# A Minibinder at the Surface of an XRE Family Regulator

The binder covers a mixed surface on its target, an XRE family transcriptional regulator. Hydrophobic side chains project from the target's helices, with polar and charged groups among them and in the adjoining loops. A 93-residue minibinder meets this surface with its second and third helices.

Target sequence: MKNVAEQEALPLVVVMEIGRALKVCRSAKKLSLDELAERAGLSQSYLSMIESGKREPTLSSIEKVSTALGVPTPILLFLAAEKDELKGLDEETSRRLAEAVLDVVRG

Starting binder sequence: SEDEEEEEEYMSEEEYERMMDRHEKEMLKFERKQGKKLMKKLKKFLKKTGIKLPKAIQTIIVMLLLLKDSRAFDKQFKKDVEKEIERRKAAAQ

Backbone model:
């Protein structure tokens, strides 16, 4: 059994590269930081700090960004996951899991 | 817009930024606390059912379950700002 501090400190930081995923999606959509910030209703400096890993985004901010990118939030989060942490999970299982999670979030 | 100009008249940019910073800190604190509770429930479910999931996927599930609560926090912040501006408008009359 793991100690309480390890459970509290690690999940989001260890398994999520939100800034990298955001930058990848923004580049793929050919959007500047200013353009994405305007669409998301966030400041450019806030987005820049998130992309560089200098600031932890709130979940609401992640949702605003994914909406502005036209990427479903579950997809952005899967892109943010460490590649090694997702090893062994095939594409179909990942898709079905994302659908199940969306059903729970909507309910 | 007129609503944005009126808000600036009754609340300084510095004060608004302090409210935003406090709101962000409280939201992150709430998300971490509620996230631990949801993670415990998810792990119980996975153990009971025998389903094996990578840690990253468990974290994603918990984050998605929190989105509704996170939206509610943002709505409450908007209400708090509106209440403060209305209080100041009343005091100025």
């Amino acid at each position: 059994m793991k100690n309480v501090a390890e459970q509290e400190a690690l999940p989001l930081v260890v398994v999520m590269e939100i800034g990298r995923a955001l930058k990848v999606c923004r580049s793929a959509k050919k959007l500047s930081l200013d353009e994405l910030a305007e669409r998301a209703g966030l400041s450019q400096s806030y987005l820049s700090m998130i992309e560089s890993g200098k600031r932890e985004p709130t979940l609401s901010s992640i949702e605003k960004v994914s909406t502005a990118l036209g990427v479903p939030t579950p997809i952005l989060l899967f892109l943010a996951a460490e590649k090694d942490e997702l090893k062994g999970l095939d594409e179909e299982t990942s898709r079905r899991l994302a659908e199940a999670v969306l059903d729970v979030v909507r309910g | 817009s007129e609503d944005e100009e009126e808000e600036e008249e009754y609340m300084s940019e510095e004060e608004y930024e302090r409210m935003m910073d406090r709101h962000e800190k409280e939201m992150l604190k709430f998300e971490r606390k509620q996230g631990k509770k949801l993670m415990k429930k998810l792990k119980k479910f996975l153990k009971k059912t025998g389903i094996k999931l990578p840690k990253a996927i468990q974290t994603i599930i918990v984050m998605l379950l929190l989105l509704k609560d996170s939206r509610a926090f943002d709505k409450q912040f908007k209400k708090d700002v509106e209440k403060e501006i209305e209080r100041r408008k009343a005091a100025a009359q």

Every structure and outcome here comes from computation rather than measurement. Each step makes mutations in the running best, initially the starting binder, and keeps them only if predicted binding improves.

## The third helix and its neighbors

Introduced into the running best, A56L and S70N produce a large predicted loss in binding. Binder Ala56 originally rests against target Glu85, while binder Ser70 touches target Leu59 and Ser60 and hydrogen-bonds to the latter's backbone. Larger side chains may crowd these sites, but the variant has no reliable pose to confirm it.

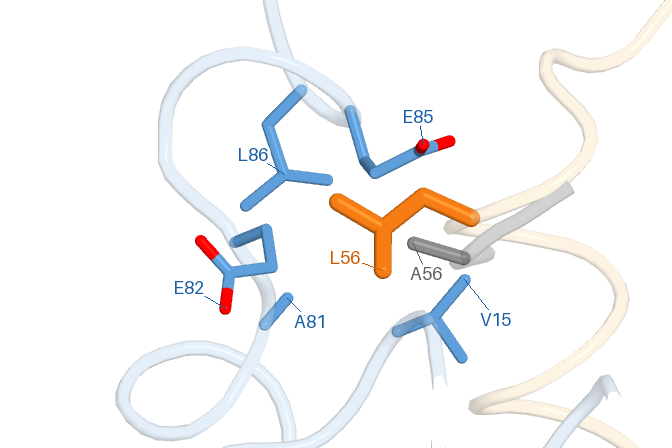
A56L laid onto the earlier pose, with the old side chain gray, the new one orange, and target residues including Ala81, Glu85 and Leu86 blue. Each close-up shows one of several predicted models, with close polar atoms joined by dashes; some don't hold up in repeat predictions, and the text doesn't count them.

Where L64R and L67A are made, computed affinity falls steeply. Binder Leu64 lies against target Pro74 and Leu77, and binder Leu67 against target Leu59, Glu63 and Thr73. The variant cannot be placed with confidence. Putting a charge in a hydrophobic patch could be costly, as could shortening the neighboring leucine.

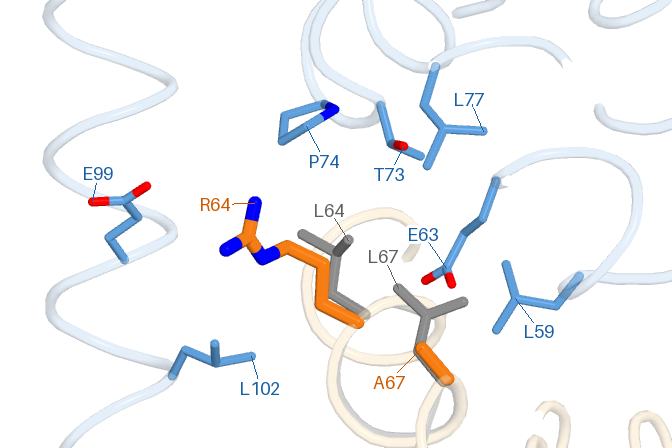
L64R and L67A with target Leu59, Glu63, Thr73, Pro74 and Leu77.

E31S with L64I is expected to impair binding severely. Binder Glu31 contacts target Thr58 and Leu59 and hydrogen-bonds to the Leu59 backbone, a reach serine probably lacks. Isoleucine keeps binder position 64 hydrophobic but branches nearer the backbone. No dependable pose emerges, and either mutation could be responsible.

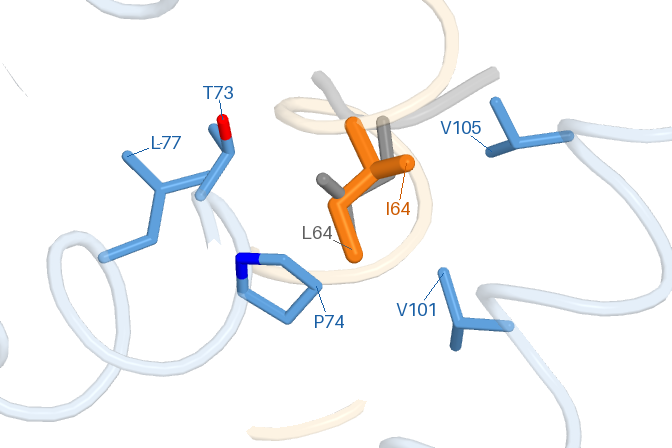
L64I overlaid on the earlier pose, with target Thr73, Pro74 and Leu77.

The complex bearing S70N and R71F is predicted to be far looser than with the running best, and its geometry is uncertain. Binder Arg71 forms a salt bridge with target Glu63, which phenylalanine cannot do. Asparagine again enlarges the small side chain beside target Ser60.

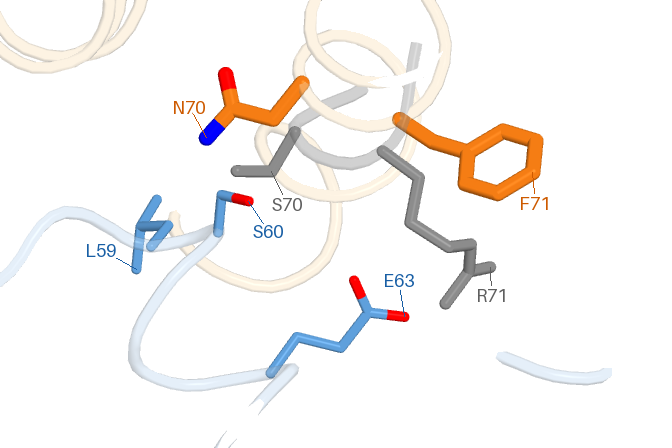
S70N and R71F with target Leu59, Ser60 and Glu63.

If the binder acquires A56K, I57K, M63A and D74N, the complex is expected to be much less stable. Binder Ile57 normally meets target Phe78 and Leu86, binder Met63 spans target Leu59 and Leu77, and binder Asp74 pairs with target Lys64. The variant has no trustworthy pose. Lost hydrophobic packing and a lost charge pair plausibly outweigh any attraction between binder Lys56 and target Glu85.

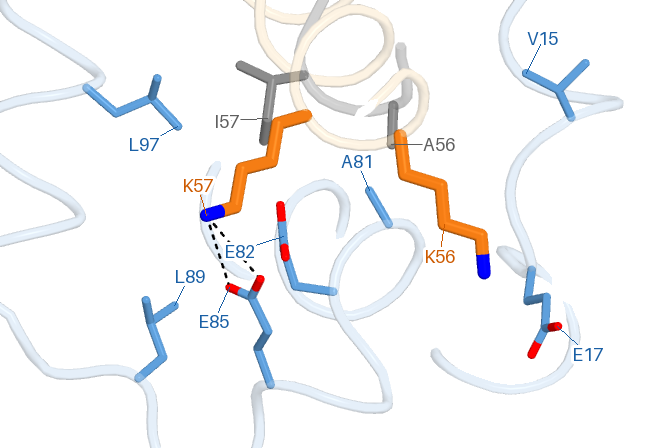
I57K and A56K with target Ala81, Glu82, Glu85 and Leu89.

## The polar rim and the hydrophobic center

In the modelled complex, the variant with E24D and E26K binds about as favorably as the running best and is not kept. Binder Asp24 retains the salt bridge to target Arg55 and adds contact with target Thr58, so a shorter acid seems adequate. Binder position 26 has no lasting contact before or after. Elsewhere, binder Arg71 loses its packing against target Glu63.

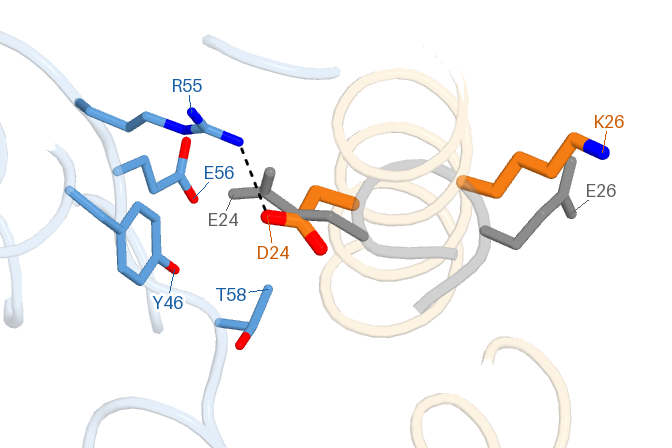
E24D and E26K with target Tyr46, Arg55, Glu56 and Thr58.

Added to the running best, E31F and I60E bring a large loss in computed binding, leaving no clear pose. Binder Ile60 sits against target Leu77 and Phe78, an unfavorable setting for a carboxylate. Phenylalanine at binder position 31 also lacks a side-chain group to hydrogen-bond with the target Leu59 backbone.

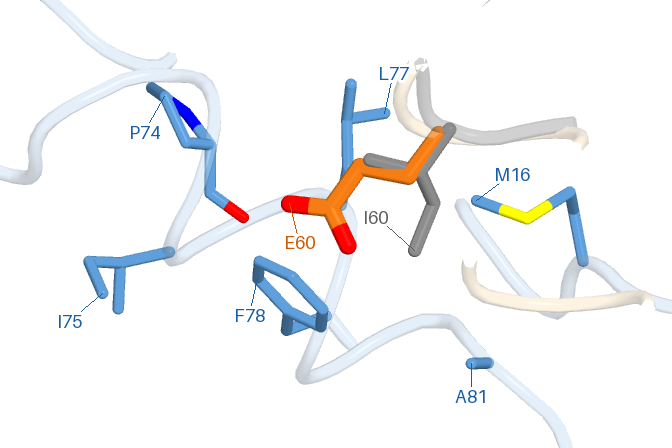
I60E laid onto the earlier pose, with target Pro74, Leu77, Phe78 and Ala81.

With L64Y and K68L in place, predicted affinity drops sharply and the pose becomes unreliable. Binder Lys68 has no persistent target contact to lose. Suspicion therefore leans toward the bulky tyrosine replacing leucine beside target Pro74 and Leu77, though this step does not separate the two.

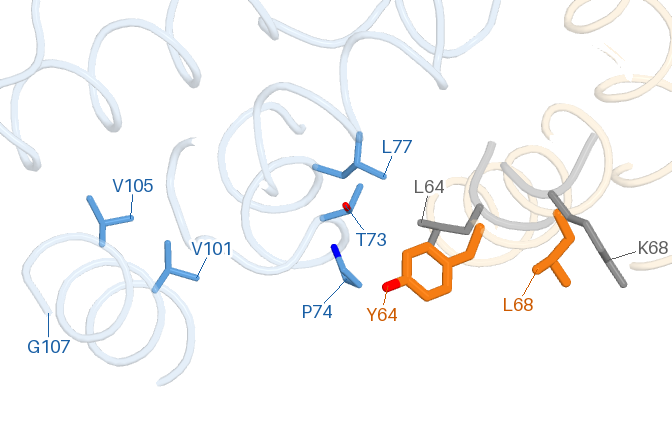
L64Y and K68L with target Thr73, Pro74, Leu77 and Val101.

R22K with E24D is predicted to make essentially no difference to binding, and neither is retained. Binder Asp24 again pairs with target Arg55 and touches target Thr58, while binder position 22 has no steady partner on the target. The pose shifts, and binder Arg71 again loses its packing against target Glu63.

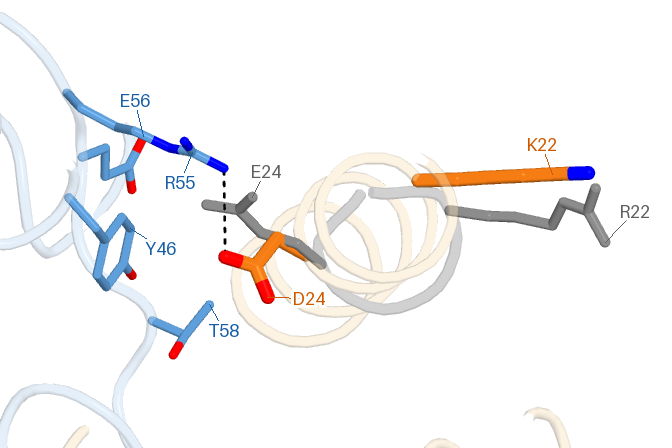
E24D and R22K with target Tyr46, Arg55, Glu56 and Thr58.

The complex carrying E31F and I60Y is computed to be much looser than with the running best, with no convincing pose. Tyrosine brings no charge to target Leu77 and Phe78, but may be too large for the site. Because binder Glu31 is replaced too, the tyrosine's own effect remains unknown.

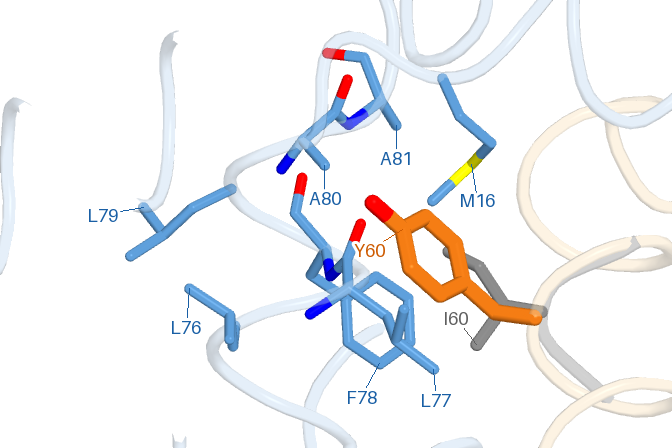
I60Y overlaid on the earlier pose, with target Met16, Leu77, Phe78 and Ala81.

## Around target Glu85 and Glu56

Assuming the binder acquires E4Q and T59K, the complex is predicted to be more stable, and both join the running best. Binder Thr59 only grazes target Pro11, whereas the longer, positive Lys59 forms a salt bridge with target Glu85. Binder Lys55 also gains contact with that glutamate. Since binder position 4 has no steady contact either way, the charge pair is the likelier explanation, although it is not tested alone.

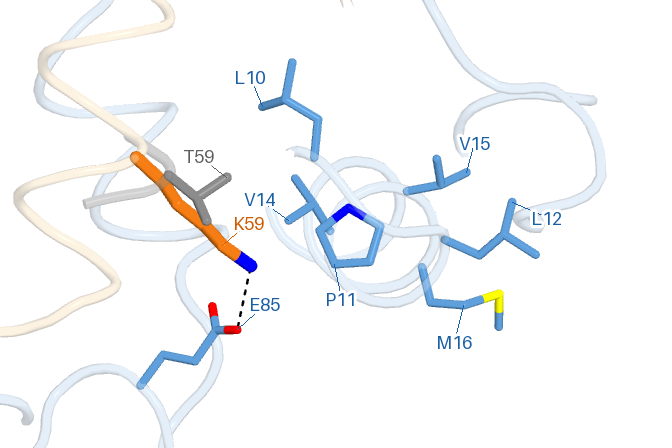
T59K with target Pro11, Leu12, Val15 and Glu85.

Modelled with the target, the variant with L28N and D80Q binds far less favorably than the running best. Binder Leu28 covers target Glu56 and Thr58, but asparagine reaches only Glu56. Binder position 80 has no stable contact in either form. Reduced coverage of target Thr58 may contribute to the loss, despite a new contact between binder Glu24 and target Tyr46.

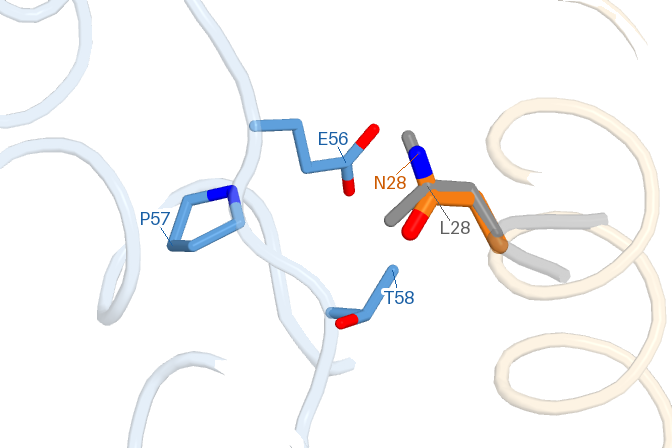
L28N with target Glu56, Pro57 and Thr58.

Introduced together, E31I and M63V produce a large predicted loss in binding and an uncertain pose. Isoleucine cannot reproduce binder Glu31's hydrogen bond to the target backbone. Valine may be too short to span target Leu59 and Leu77 as binder Met63 does.

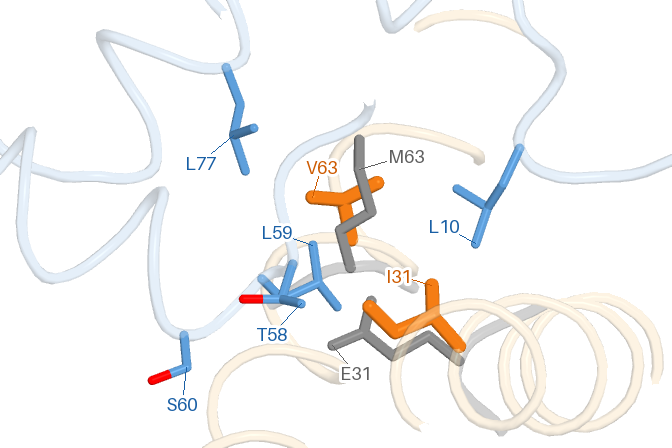
M63V and E31I laid onto the earlier pose, with target Thr58, Leu59 and Leu77.

Where E24K and R71G are made, modelled affinity plunges, and no reliable arrangement emerges. Binder Glu24 pairs with target Arg55, and binder Arg71 with target Glu63. Lysine would turn the first attraction into repulsion, while glycine removes the second and may loosen the helix.

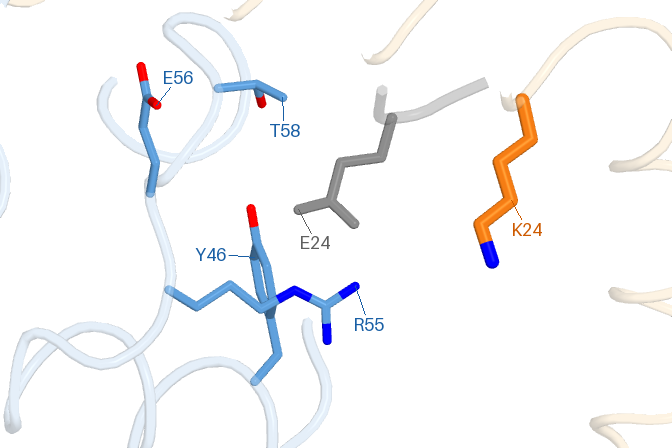
E24K overlaid on the earlier pose, with target Tyr46, Arg55, Glu56 and Thr58.

L28E, K59L, L64A and S70N together are expected to impair binding greatly. Without a dependable pose, only the old contacts offer clues. The mutations put an acid beside target Glu56, remove a salt bridge to target Glu85, shrink the side chain on target Pro74 and Leu77, and enlarge the one beside target Ser60. Any of these could hurt.

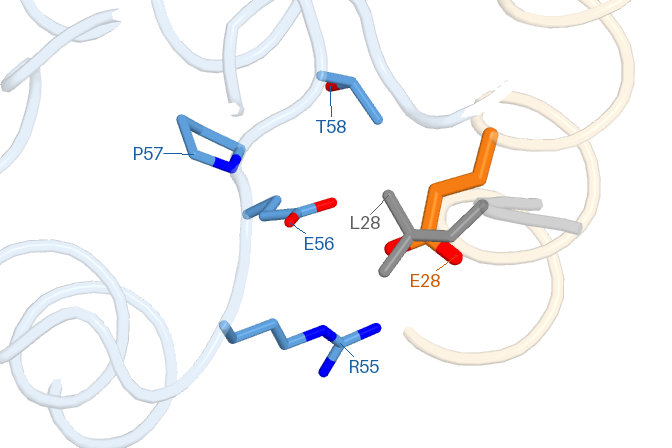
L28E with target Arg55, Glu56, Pro57 and Thr58.

## Along the second helix

The complex bearing E17D and T49K is predicted to be tighter than with the running best, so both mutations are carried forward. Neither binder position holds a steady target contact before or after. Binder Glu24 gains packing against target Tyr46, but the contacts do not explain how these mutations help.

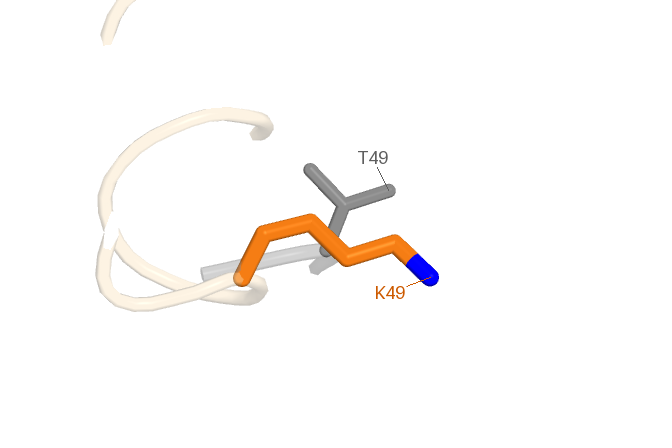
T49K, with no target residue close enough to be drawn.

Should the binder acquire E26K and L28N, the complex is expected to be much less stable. Binder position 26 still has no lasting contact. Binder Asn28 touches target Glu56 and hydrogen-bonds to its backbone, but both it and binder Glu31 lose contact with target Thr58, and binder Leu64 leaves target Leu77. New contacts from binder Met63 to target Met16, and a hydrogen bond from binder Ser70 to target Ser60, apparently fail to compensate.

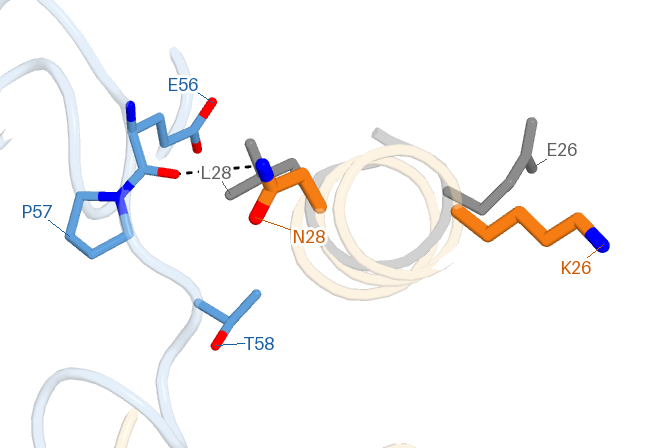
L28N and E26K with target Glu56, Pro57 and Thr58.

In the computed complex, the variant with E24V, L28N, L46V and F73M binds more favorably than the running best and replaces it. Binder position 24 gives up its salt bridge to target Arg55 and hydrogen bond to target Tyr46, and as valine rests against target Tyr46 and Thr58. Binder Asn28 again trades contact with target Thr58 for a hydrogen bond to the target Glu56 backbone, and binder Ser70 gains a hydrogen bond to target Ser60. Binder positions 46 and 73 make no steady target contact in either form.

L28N thus appears in two large predicted losses and one gain. Binder Val24 may make the difference by covering target Thr58 when asparagine cannot, but no variant isolates that effect.

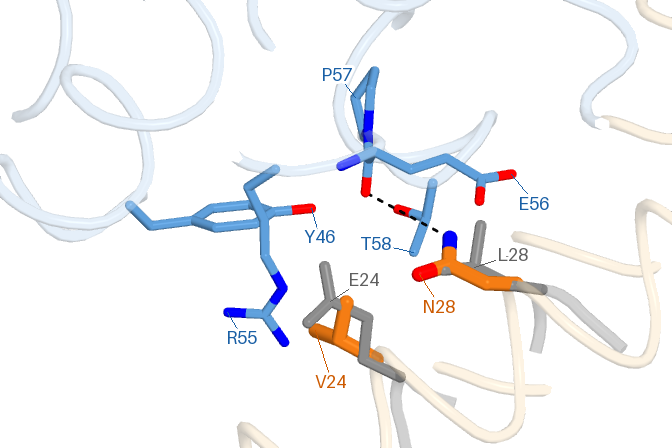
E24V and L28N with target Tyr46, Arg55, Glu56, Pro57 and Thr58.

## The whole interface

The best design overall carries E4Q, E17D, E24V, L28N, L46V, T49K, T59K and F73M. It is predicted to bind far better than the starting binder, with a confidently modelled interface.

Final binder sequence: SEDQEEEEEYMSEEEYDRMMDRHVKEMNKFERKQGKKLMKKLKKFVKKKGIKLPKAIQKIIVMLLLLKDSRAMDKQFKKDVEKEIERRKAAAQ

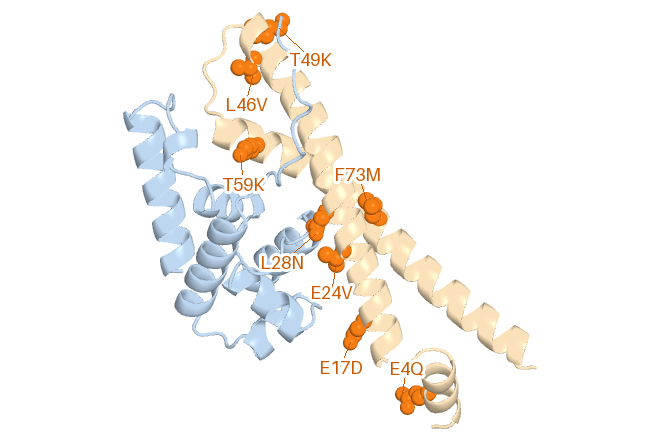
The final complex, with the target pale blue, the binder pale orange, and side chains that differ from the start as orange spheres.

The predictions favor a hydrophobic face of binder Ile57, Ile60, Met63, Leu64, Leu66 and Leu67 over target Leu59, Pro74, Leu77, Phe78 and Leu86. Beside it, they favor glutamate at binder position 31 to reach the target Leu59 backbone, and a small hydroxyl side chain at binder position 70 for target Ser60.

Complementary charges line the rim: binder Asp21, Arg32, Arg71 and Asp74 pair with target Arg55, Glu56, Glu63 and Lys64, respectively. Binder Lys55 and Lys59 both pair with target Glu85, whose backbone hydrogen-bonds to that of binder Lys55 and Ala56. Target Thr58 appears to prefer a hydrophobic neighbor, supplied by binder Leu28 or Val24.

Because mutations come in groups, the cautions apply to combinations. The predictions favor avoiding sets that add charge to the hydrophobic face or reshape its side chains, replace binder Glu31 or Arg71, enlarge binder Ser70, or remove binder Leu28 without providing other cover for target Thr58.